Researcher: The target is an Rrf2 family transcriptional regulator from Planctomycetota: MLVSARVHYASIALAELARCQSNVAPVAVREITAKHDIPGPFLVQILQALRSAGWVQSIRGSQGGYRLIADPAELTLLEIADAIGCAETSCGKENGPDQKTLLERELQGTWDRASDAWRRVLGGITLAEIVERASADDGTMFYI

The starting binder is a nanobody: EVQLVESGGGLVQAGGSLRLSCVASGIDSNMKQNAWYRQPPGNERDWVATIGKRRILYADSVKGRFTVSRDNAKNTLYLQMNSLEPEDTATYYCWDFRRRIWGQGTLVTVSS

Here is the predicted structure of the unmutated complex.
């Protein structure tokens, strides 16, 4: 239930693209790797997954890079985690047709409640909110 | 289940206009964030425009010529295409970000 490195760096990449969304120029891979100390090959794989999710567009050429094509106000951290990561309840399923013991059902019920709480928290937080809070924290005064 | 159905495509001369529609149907089919894509013959799908809660975004190739809009009461996404050029010839697809589904597409042909 922890956020994986893959989901963490995907969220950072999307946040950087969202911060730069009003710029006309795309964001180069090197701008993200240098700022956030992300291994380049890992970030490239992540950006391909984000492109496949329909959230970013790649732009070719020497002035190329990536651009966010989704509205960050409509993109939750849960959607990022589900699309990029492997949620515990959707990966490594041990399920078969067998009926579970009472102990297994009680433990699974507890894990399900924990998973639901985790999903509710992330489903309530948008990428835009993260970017806005991070920008506010950079200043020493509340902006009006 | 939710379905997206595009319509309004056809043949138009260069400089002309078309308005595309995408209707979402099914239980819990309300639109929140949607996009138009297009696939020119023999090429990959290209992003055209996104409409969300706070932002509307356009690909550089269509800015100033295309306008995306949404009518939530009709559960319909629109793409108004003006000043059409032959390079706008493509099958146009509606995309729903939340449900990650495509429509079947509508063909637009712009003759020179």
């Amino acid at each position: 239930m922890l956020v994986s490195a893959r989901v963490h760096y995907a969220s950072i990449a999307l946040a950087e693209l969202a911060r730069c969304q009003s710029n006309v120029a795309p964001v180069a891979v090197r701008e993200i790797t240098a700022k956030h100390d992300i291994p380049g090959p890992f970030l490239v794989q992540i950006l391909q997954a984000l492109r496949s999710a329909g959230w970013v567009q790649s732009i070719r050429g020497s002035q190329g890079g990536y651009r966010l094509i989704a509205d960050p106000a409509e993109l939750t951290l849960l959607e990022i985690a589900d699309a990029i990561g492997c949620a515990e309840t959707s990966c490594g399923k041990e399920n078969g047709p067998d009926q579970k013991t009472l102990l297994e059902r009680e433990l699974q019920g507890t894990w399900d409640r924990a998973s639901d709480a985790w999903r509710r928290v992330l489903g309530g937080i948008t990428l835009a909110e993260i970017v806005e809070r991070a920008s506010a924290d950079d200043g020493t005064m509340f902006y009006i | 289940e939710v379905q997206l159905v595009e319509s309004g495509g056809g043949l138009v001369q260069a400089g002309g206009s078309l308005r595309l529609s995408c209707v979402a149907s099914g239980i819990d089919s309300n639109m929140k964030q949607n996009a138009w894509y297009r696939q020119p013959p023999g090429n990959e799908r290209d992003w055209v425009a996104t409409i969300g809660k706070r932002r509307i975004l356009y690909a550089d190739s269509v800015k100033g010529r295309f306008t995306v809009s949404r009518d939530n009461a009709k559960n319909t996404l629109y793409l108004q295409m003006n000043s059409l050029e032959p390079e706008d010839t493509a099958t146009y697809y509606c995309w729903d970000f939340r449900r990650r589904i495509w429509g079947q597409g509508t063909l637009v042909t712009v003759s020179s």

Modeller: Every structure and binding effect discussed here is predicted by computation, not measured in a laboratory.

Researcher: What happens with F to Y at position 97, numbering sequentially along each chain? This CDR3 residue rests against the target's W55 and A70.

Modeller: The modelled interaction gets much weaker, and no reliable bound structure emerges. Tyrosine adds only a hydroxyl, so this nonpolar spot may lack the room or the hydrogen-bond partner for one.

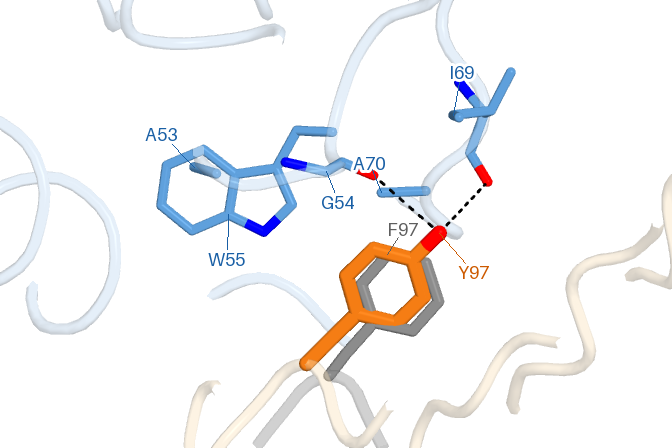
F to Y at binder position 97 near target W55 and A70, with the old side chain gray, the new one orange and target residues blue. Here and below, any dashes link polar atoms that lie close in one sampled model; some don't hold up in repeat predictions, and the text doesn't count them.

Researcher: And T to I at position 50, in CDR2? The threonine touches the target's I69 and hydrogen-bonds to its backbone.

Modeller: That variant is far inferior by the score, and its placement is uncertain. Isoleucine is larger and has no hydroxyl, so it probably crowds the site while leaving the target's backbone without a partner.

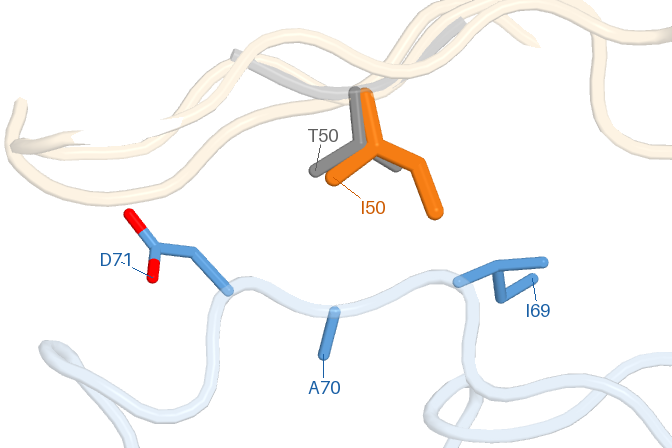
T to I at position 50, overlaid on the earlier design's pose, with target I69, A70 and D71.

Researcher: W95 in CDR3 only grazes the target's A53. What about W to V at position 95?

Modeller: Predicted binding weakens sharply, with no dependable docking. So slight a contact doesn't explain that; perhaps the large ring supports the binder's own loops.

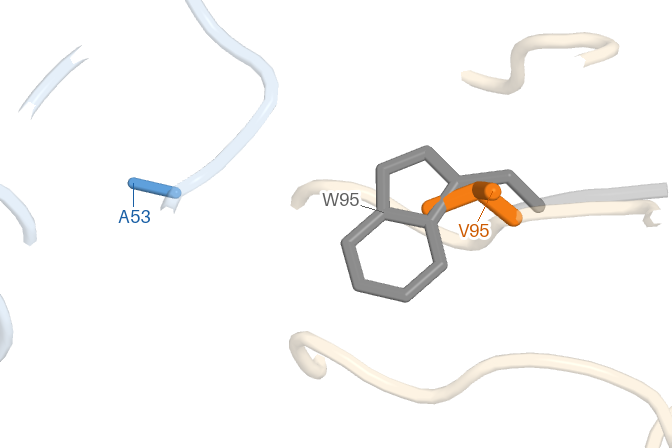
W to V at position 95, with target A53.

Researcher: Take R to Y at position 55 with L to I at position 57, both in CDR2. The arginine touches and hydrogen-bonds to the target's Q21 and D71, the latter through its own backbone. The leucine lies against the target's Q21 and I69.

Modeller: The pair is far inferior by the score and finds no convincing position. A rigid ring may fit poorly where a flexible chain lay, but this variant can't separate the mutations.

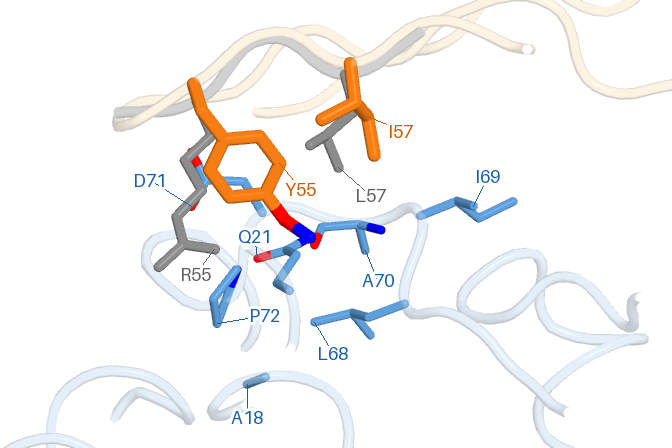
R to Y at position 55 and L to I at position 57, with target Q21, I69 and D71.

Researcher: What about R to D at position 54 with R to T at position 55? The binder's R54 has a backbone hydrogen bond to target D71, touches A73 and forms a salt bridge with E132. Its R55 meets target Q21 and D71.

Modeller: The modelled interaction gets stronger, and this becomes the incumbent. Both backbone bonds to target D71 survive, and the threonine adds its own hydrogen bond and packing there. The contacts with target Q21 and E132 go, as does position 54's with A73. The backbone grip seems to matter more than the salt bridge, though neither mutation can claim the gain alone.

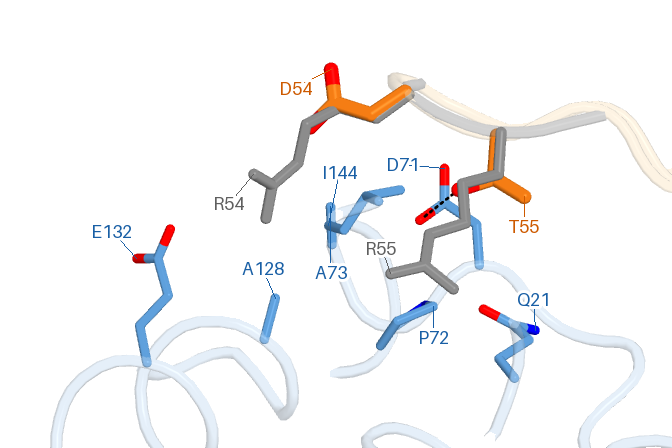
R to D at position 54 and R to T at position 55, with target Q21, D71, A73 and E132.

Researcher: From there, T to K at position 55? The threonine's contacts are all with target D71.

Modeller: Lysine is superior by the score and is carried forward. It keeps the backbone bond and packing with target D71, and its length probably lets it regain packing and a hydrogen bond with Q21. The binder's D54 also settles against target A73, and its L57 against A70.

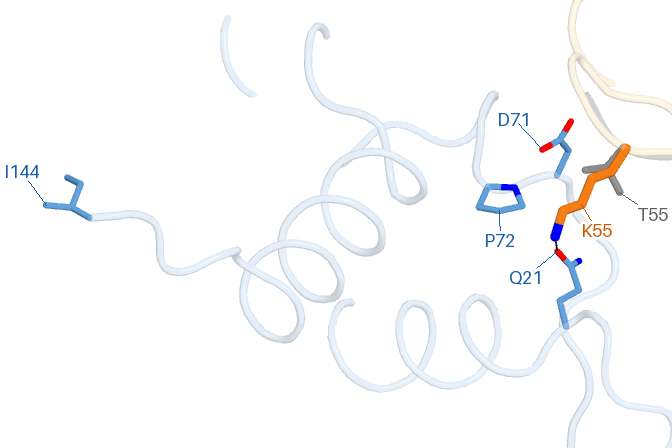
T to K at position 55, with target Q21 and D71.

Researcher: In CDR3, R98 hardly reaches the target's E79. How does R to H at position 98 do?

Modeller: It strengthens the modelled interaction, so the incumbent now carries D54, K55 and H98. Histidine packs against and hydrogen-bonds to target E74 and E79, and also bonds to the E74 backbone. The compact polar ring seems to fit these glutamates better than the long arginine.

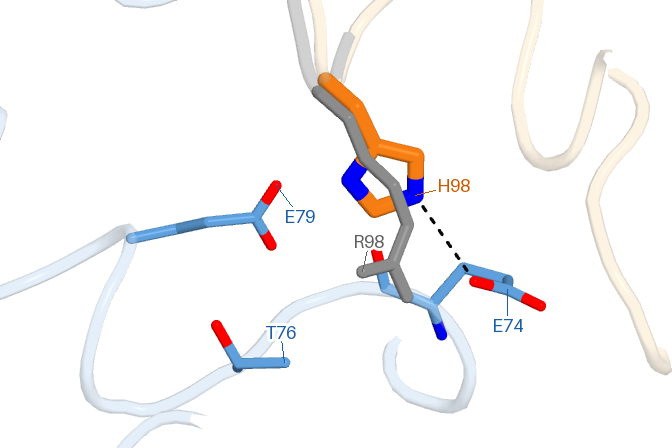
R to H at position 98, with target E74 and E79.

Researcher: Consider G to V at position 52 with L to Q at position 57. The CDR2 glycine just brushes target D71 and E74, while the leucine covers target Q21, I69 and A70.

Modeller: This variant is far inferior by the score, without a trustworthy complex. Valine adds bulk where there may be no room, and glutamine puts a polar group on a largely nonpolar patch. Either could be responsible.

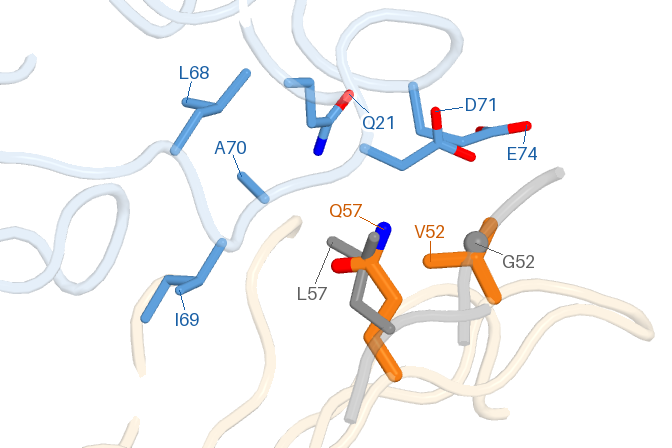
G to V at position 52 and L to Q at position 57, with target Q21, I69, A70, D71 and E74.

Researcher: And L to K at position 57 alone, replacing that same leucine on target Q21, I69 and A70?

Modeller: The modelled interaction gets much weaker. Lysine still touches target I69 and hydrogen-bonds to Q21 and the backbones of L68 and A70. However, it no longer packs on Q21 or A70, and the binder's K55 loses its bond to Q21. The new polar contacts apparently don't repay the lost packing and the cost of taking a charge out of water.

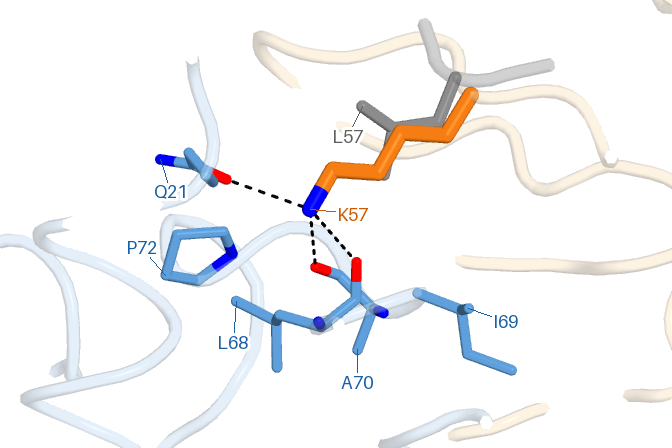
L to K at position 57, with target Q21, L68, I69 and A70.

Researcher: K53 in CDR2 bonds through its backbone to target D71 and leans on A73 and E74. What does K to R at position 53 do?

Modeller: It is about level by the score, so the incumbent keeps lysine. Arginine makes the same contacts, which suggests that either long, positive side chain will serve.

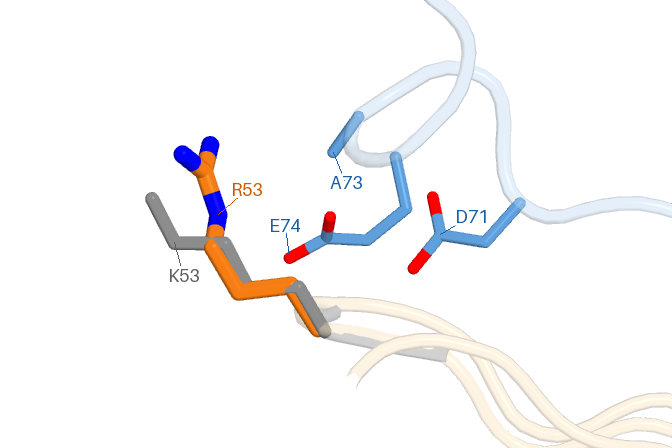
K to R at position 53, with target D71, A73 and E74.

Researcher: Suppose G to I at position 52 comes with F to E at position 97. The glycine skims target D71 and E74, and the phenylalanine sits on target W55 and A70.

Modeller: The modelled interaction is greatly weakened, and the binder has no clear placement. Isoleucine could crowd CDR2, while glutamate trades an aromatic contact for a charge on a nonpolar surface. Their shares can't be told apart.

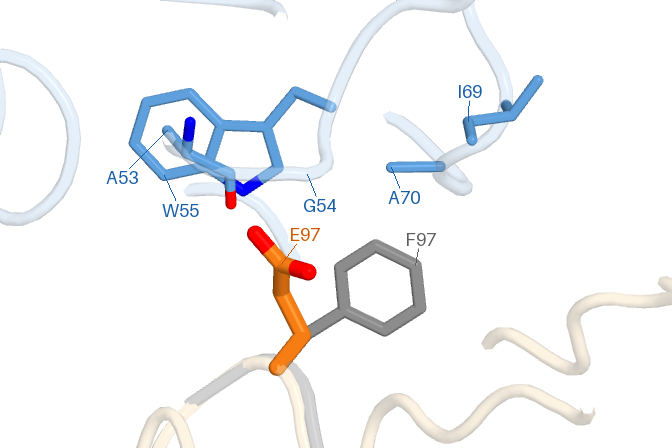
F to E at position 97, overlaid on the earlier design's pose, with target W55 and A70.

Researcher: How about K to G at position 55? The lysine hydrogen-bonds to target Q21, packs on D71 and bonds to D71 through its backbone.

Modeller: Glycine is far inferior by the score, leaving no reliable bound structure. The threonine design managed without target Q21, so the likelier causes are lost packing on D71 and a floppier loop.

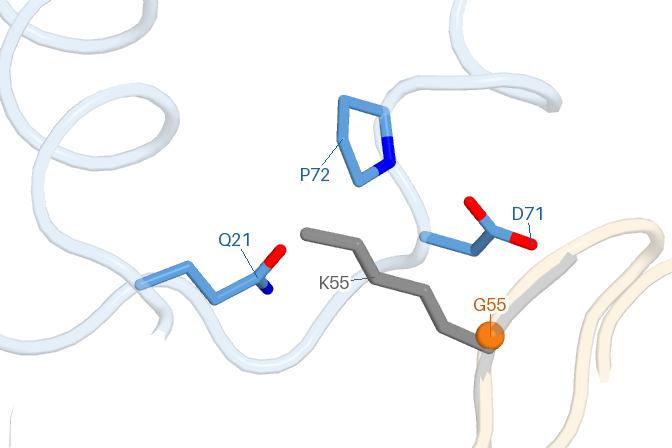
K to G at position 55, with target Q21 and D71.

Researcher: What of G to L at position 52 by itself, where glycine makes only faint contact with target D71 and E74?

Modeller: Predicted binding becomes much weaker, and the docking is uncertain. This isolates position 52, and fits the valine and isoleucine variants. Glycine probably lets the loop approach the target closely, or allows a backbone shape that larger residues resist.

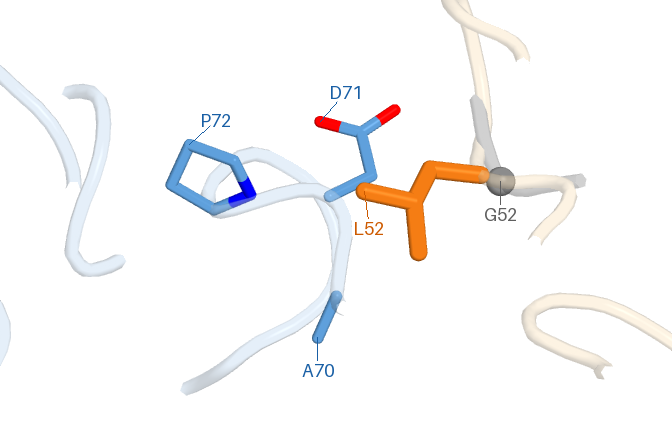
G to L at position 52, overlaid on the earlier design's pose, with target A70, D71 and P72.

Researcher: Take Q to K at position 33 with L to R at position 57. The CDR1 glutamine packs on target A70, D71 and E74 and hydrogen-bonds to the backbones of the latter two. The leucine lies over target Q21, I69 and A70.

Modeller: By the score the pair is far inferior, with no convincing complex. Arginine may repeat lysine's trouble at position 57, and lysine at 33 can't both donate and accept hydrogen bonds as an amide does. Neither effect is isolated.

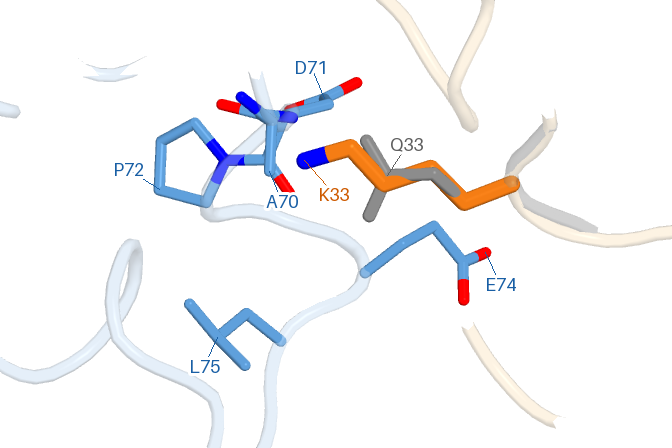
Q to K at position 33, overlaid on the earlier design's pose, with target A70, D71 and E74.

Researcher: R100 in CDR3 touches the target's A53 and hydrogen-bonds to its backbone. What follows from R to V at position 100?

Modeller: The modelled interaction gets much weaker. Valine makes no lasting contact with the target, and the binder's Q33 and H98 each lose a hydrogen bond to target E74. Arginine's reach appears to anchor this edge and steady the rest of the interface.

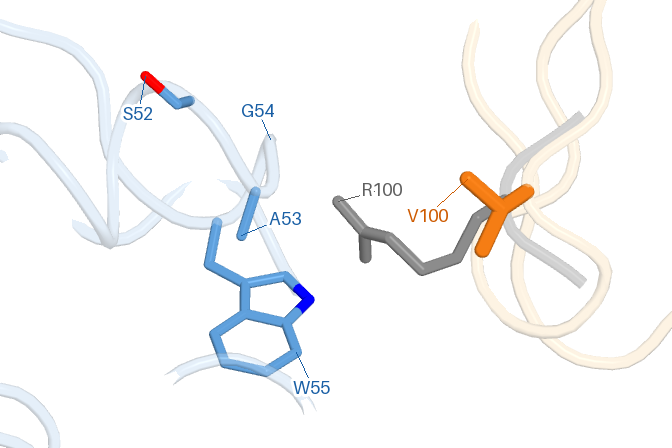
R to V at position 100, with target S52, A53 and G54.

Researcher: And K to R at position 55 with H to K at position 98? The lysine engages target Q21 and D71, and the histidine packs and hydrogen-bonds with target E74 and E79.

Modeller: That variant is inferior by the score. R55 keeps the same contacts. K98 retains the bond to the target's E74 backbone and forms salt bridges with both glutamates, but stops packing on E74. The ring's fit may be worth more than charge pairing, although the mutation at 55 could also contribute.

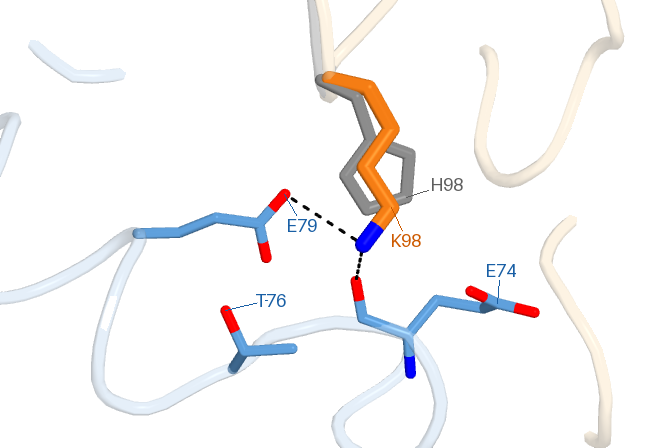
H to K at position 98, with target E74 and E79.

Researcher: What about Q to K at position 33 with F to T at position 97? The glutamine contacts target A70, D71 and E74, and the phenylalanine target W55 and A70.

Modeller: The modelled interaction gets far weaker, and no dependable placement is found. Threonine is probably too small to cover the ring's patch, and lysine may disrupt the glutamine's bonds. Since K33 appears only in pairs, its own effect stays unknown.

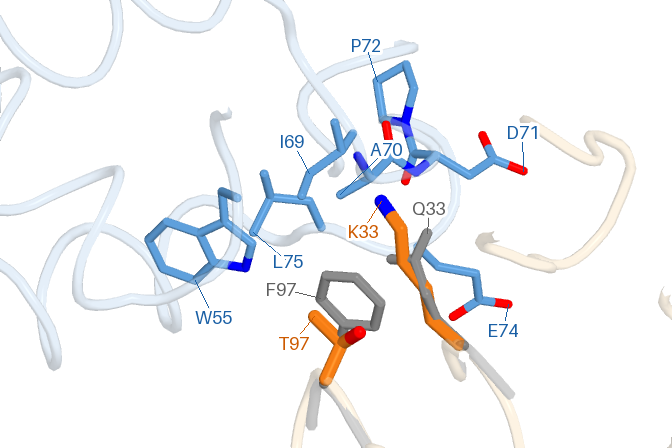
Q to K at position 33 and F to T at position 97, overlaid on the earlier design's pose, with target W55, A70, D71 and E74.

Researcher: And L to I at position 57 alone, where leucine meets target Q21, I69 and A70?

Modeller: It is essentially unchanged by the score, and the incumbent stays. Isoleucine keeps target I69 and A70 but leaves Q21. The binder's W47 gains packing on target Q57, and its K63 comes near the like-charged target R67. Preserving the nonpolar contact seems sufficient. This also points to tyrosine at 55 as the likelier problem in the earlier pair, though the background differed.

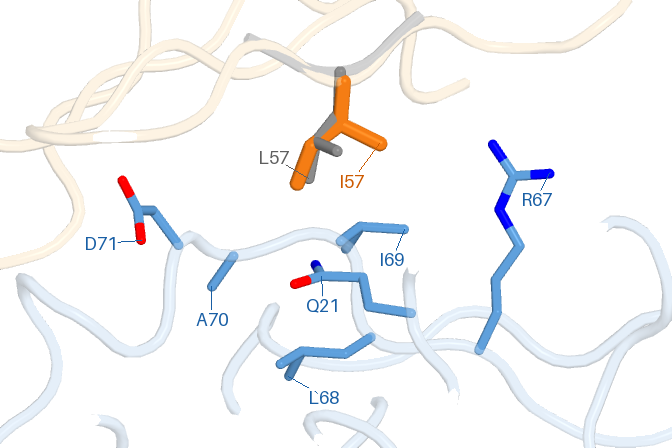
L to I at position 57, with target Q21, I69 and A70.

Researcher: Which design is best overall?

Modeller: It is the one with R to D at position 54, R to K at position 55 and R to H at position 98. It is far superior to the start by the score, and its interface is predicted with confidence.

Its sequence is: EVQLVESGGGLVQAGGSLRLSCVASGIDSNMKQNAWYRQPPGNERDWVATIGKDKILYADSVKGRFTVSRDNAKNTLYLQMNSLEPEDTATYYCWDFHRRIWGQGTLVTVSS

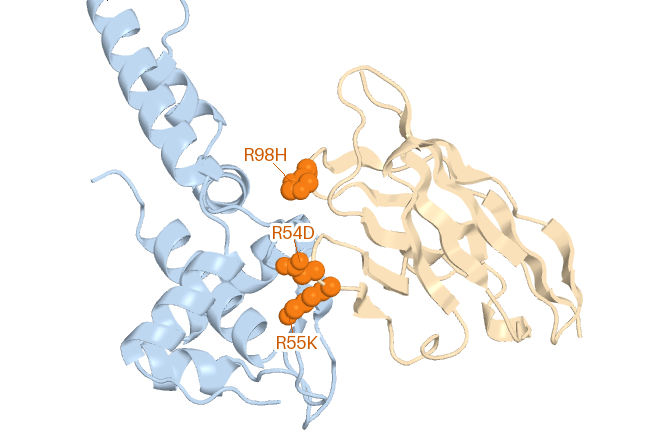
The whole final complex, with the target pale blue, the binder pale orange and side chains that differ from the start as orange spheres.

Researcher: What does this target want from a binder?

Modeller: The predictions favor a close grip on the target's loop from I69 to E74. The binder's backbone at positions 53 to 55 hydrogen-bonds to target D71, while its T50 and Q33 use small or neutral polar groups to engage the loop's backbone.

Around that core, they favor lysine or arginine at binder position 53, lysine at 55 reaching target Q21, and leucine or isoleucine at 57 over target I69 and A70. Aspartate is accepted at 54 despite the like charge of target D71 nearby. In CDR3, they favor phenylalanine at 97 against target W55, histidine at 98 against target E74 and E79, and arginine at 100 reaching target A53.

They disfavor bulk at binder position 52, isoleucine at 50, glycine at 55, a charge at 57, even an added hydroxyl at 97, and shrinking W95 or R100 to valine. Extra hydrogen bonds or salt bridges don't guarantee stronger predicted binding when packing is lost, and a residue that hardly meets the target can still be worth keeping.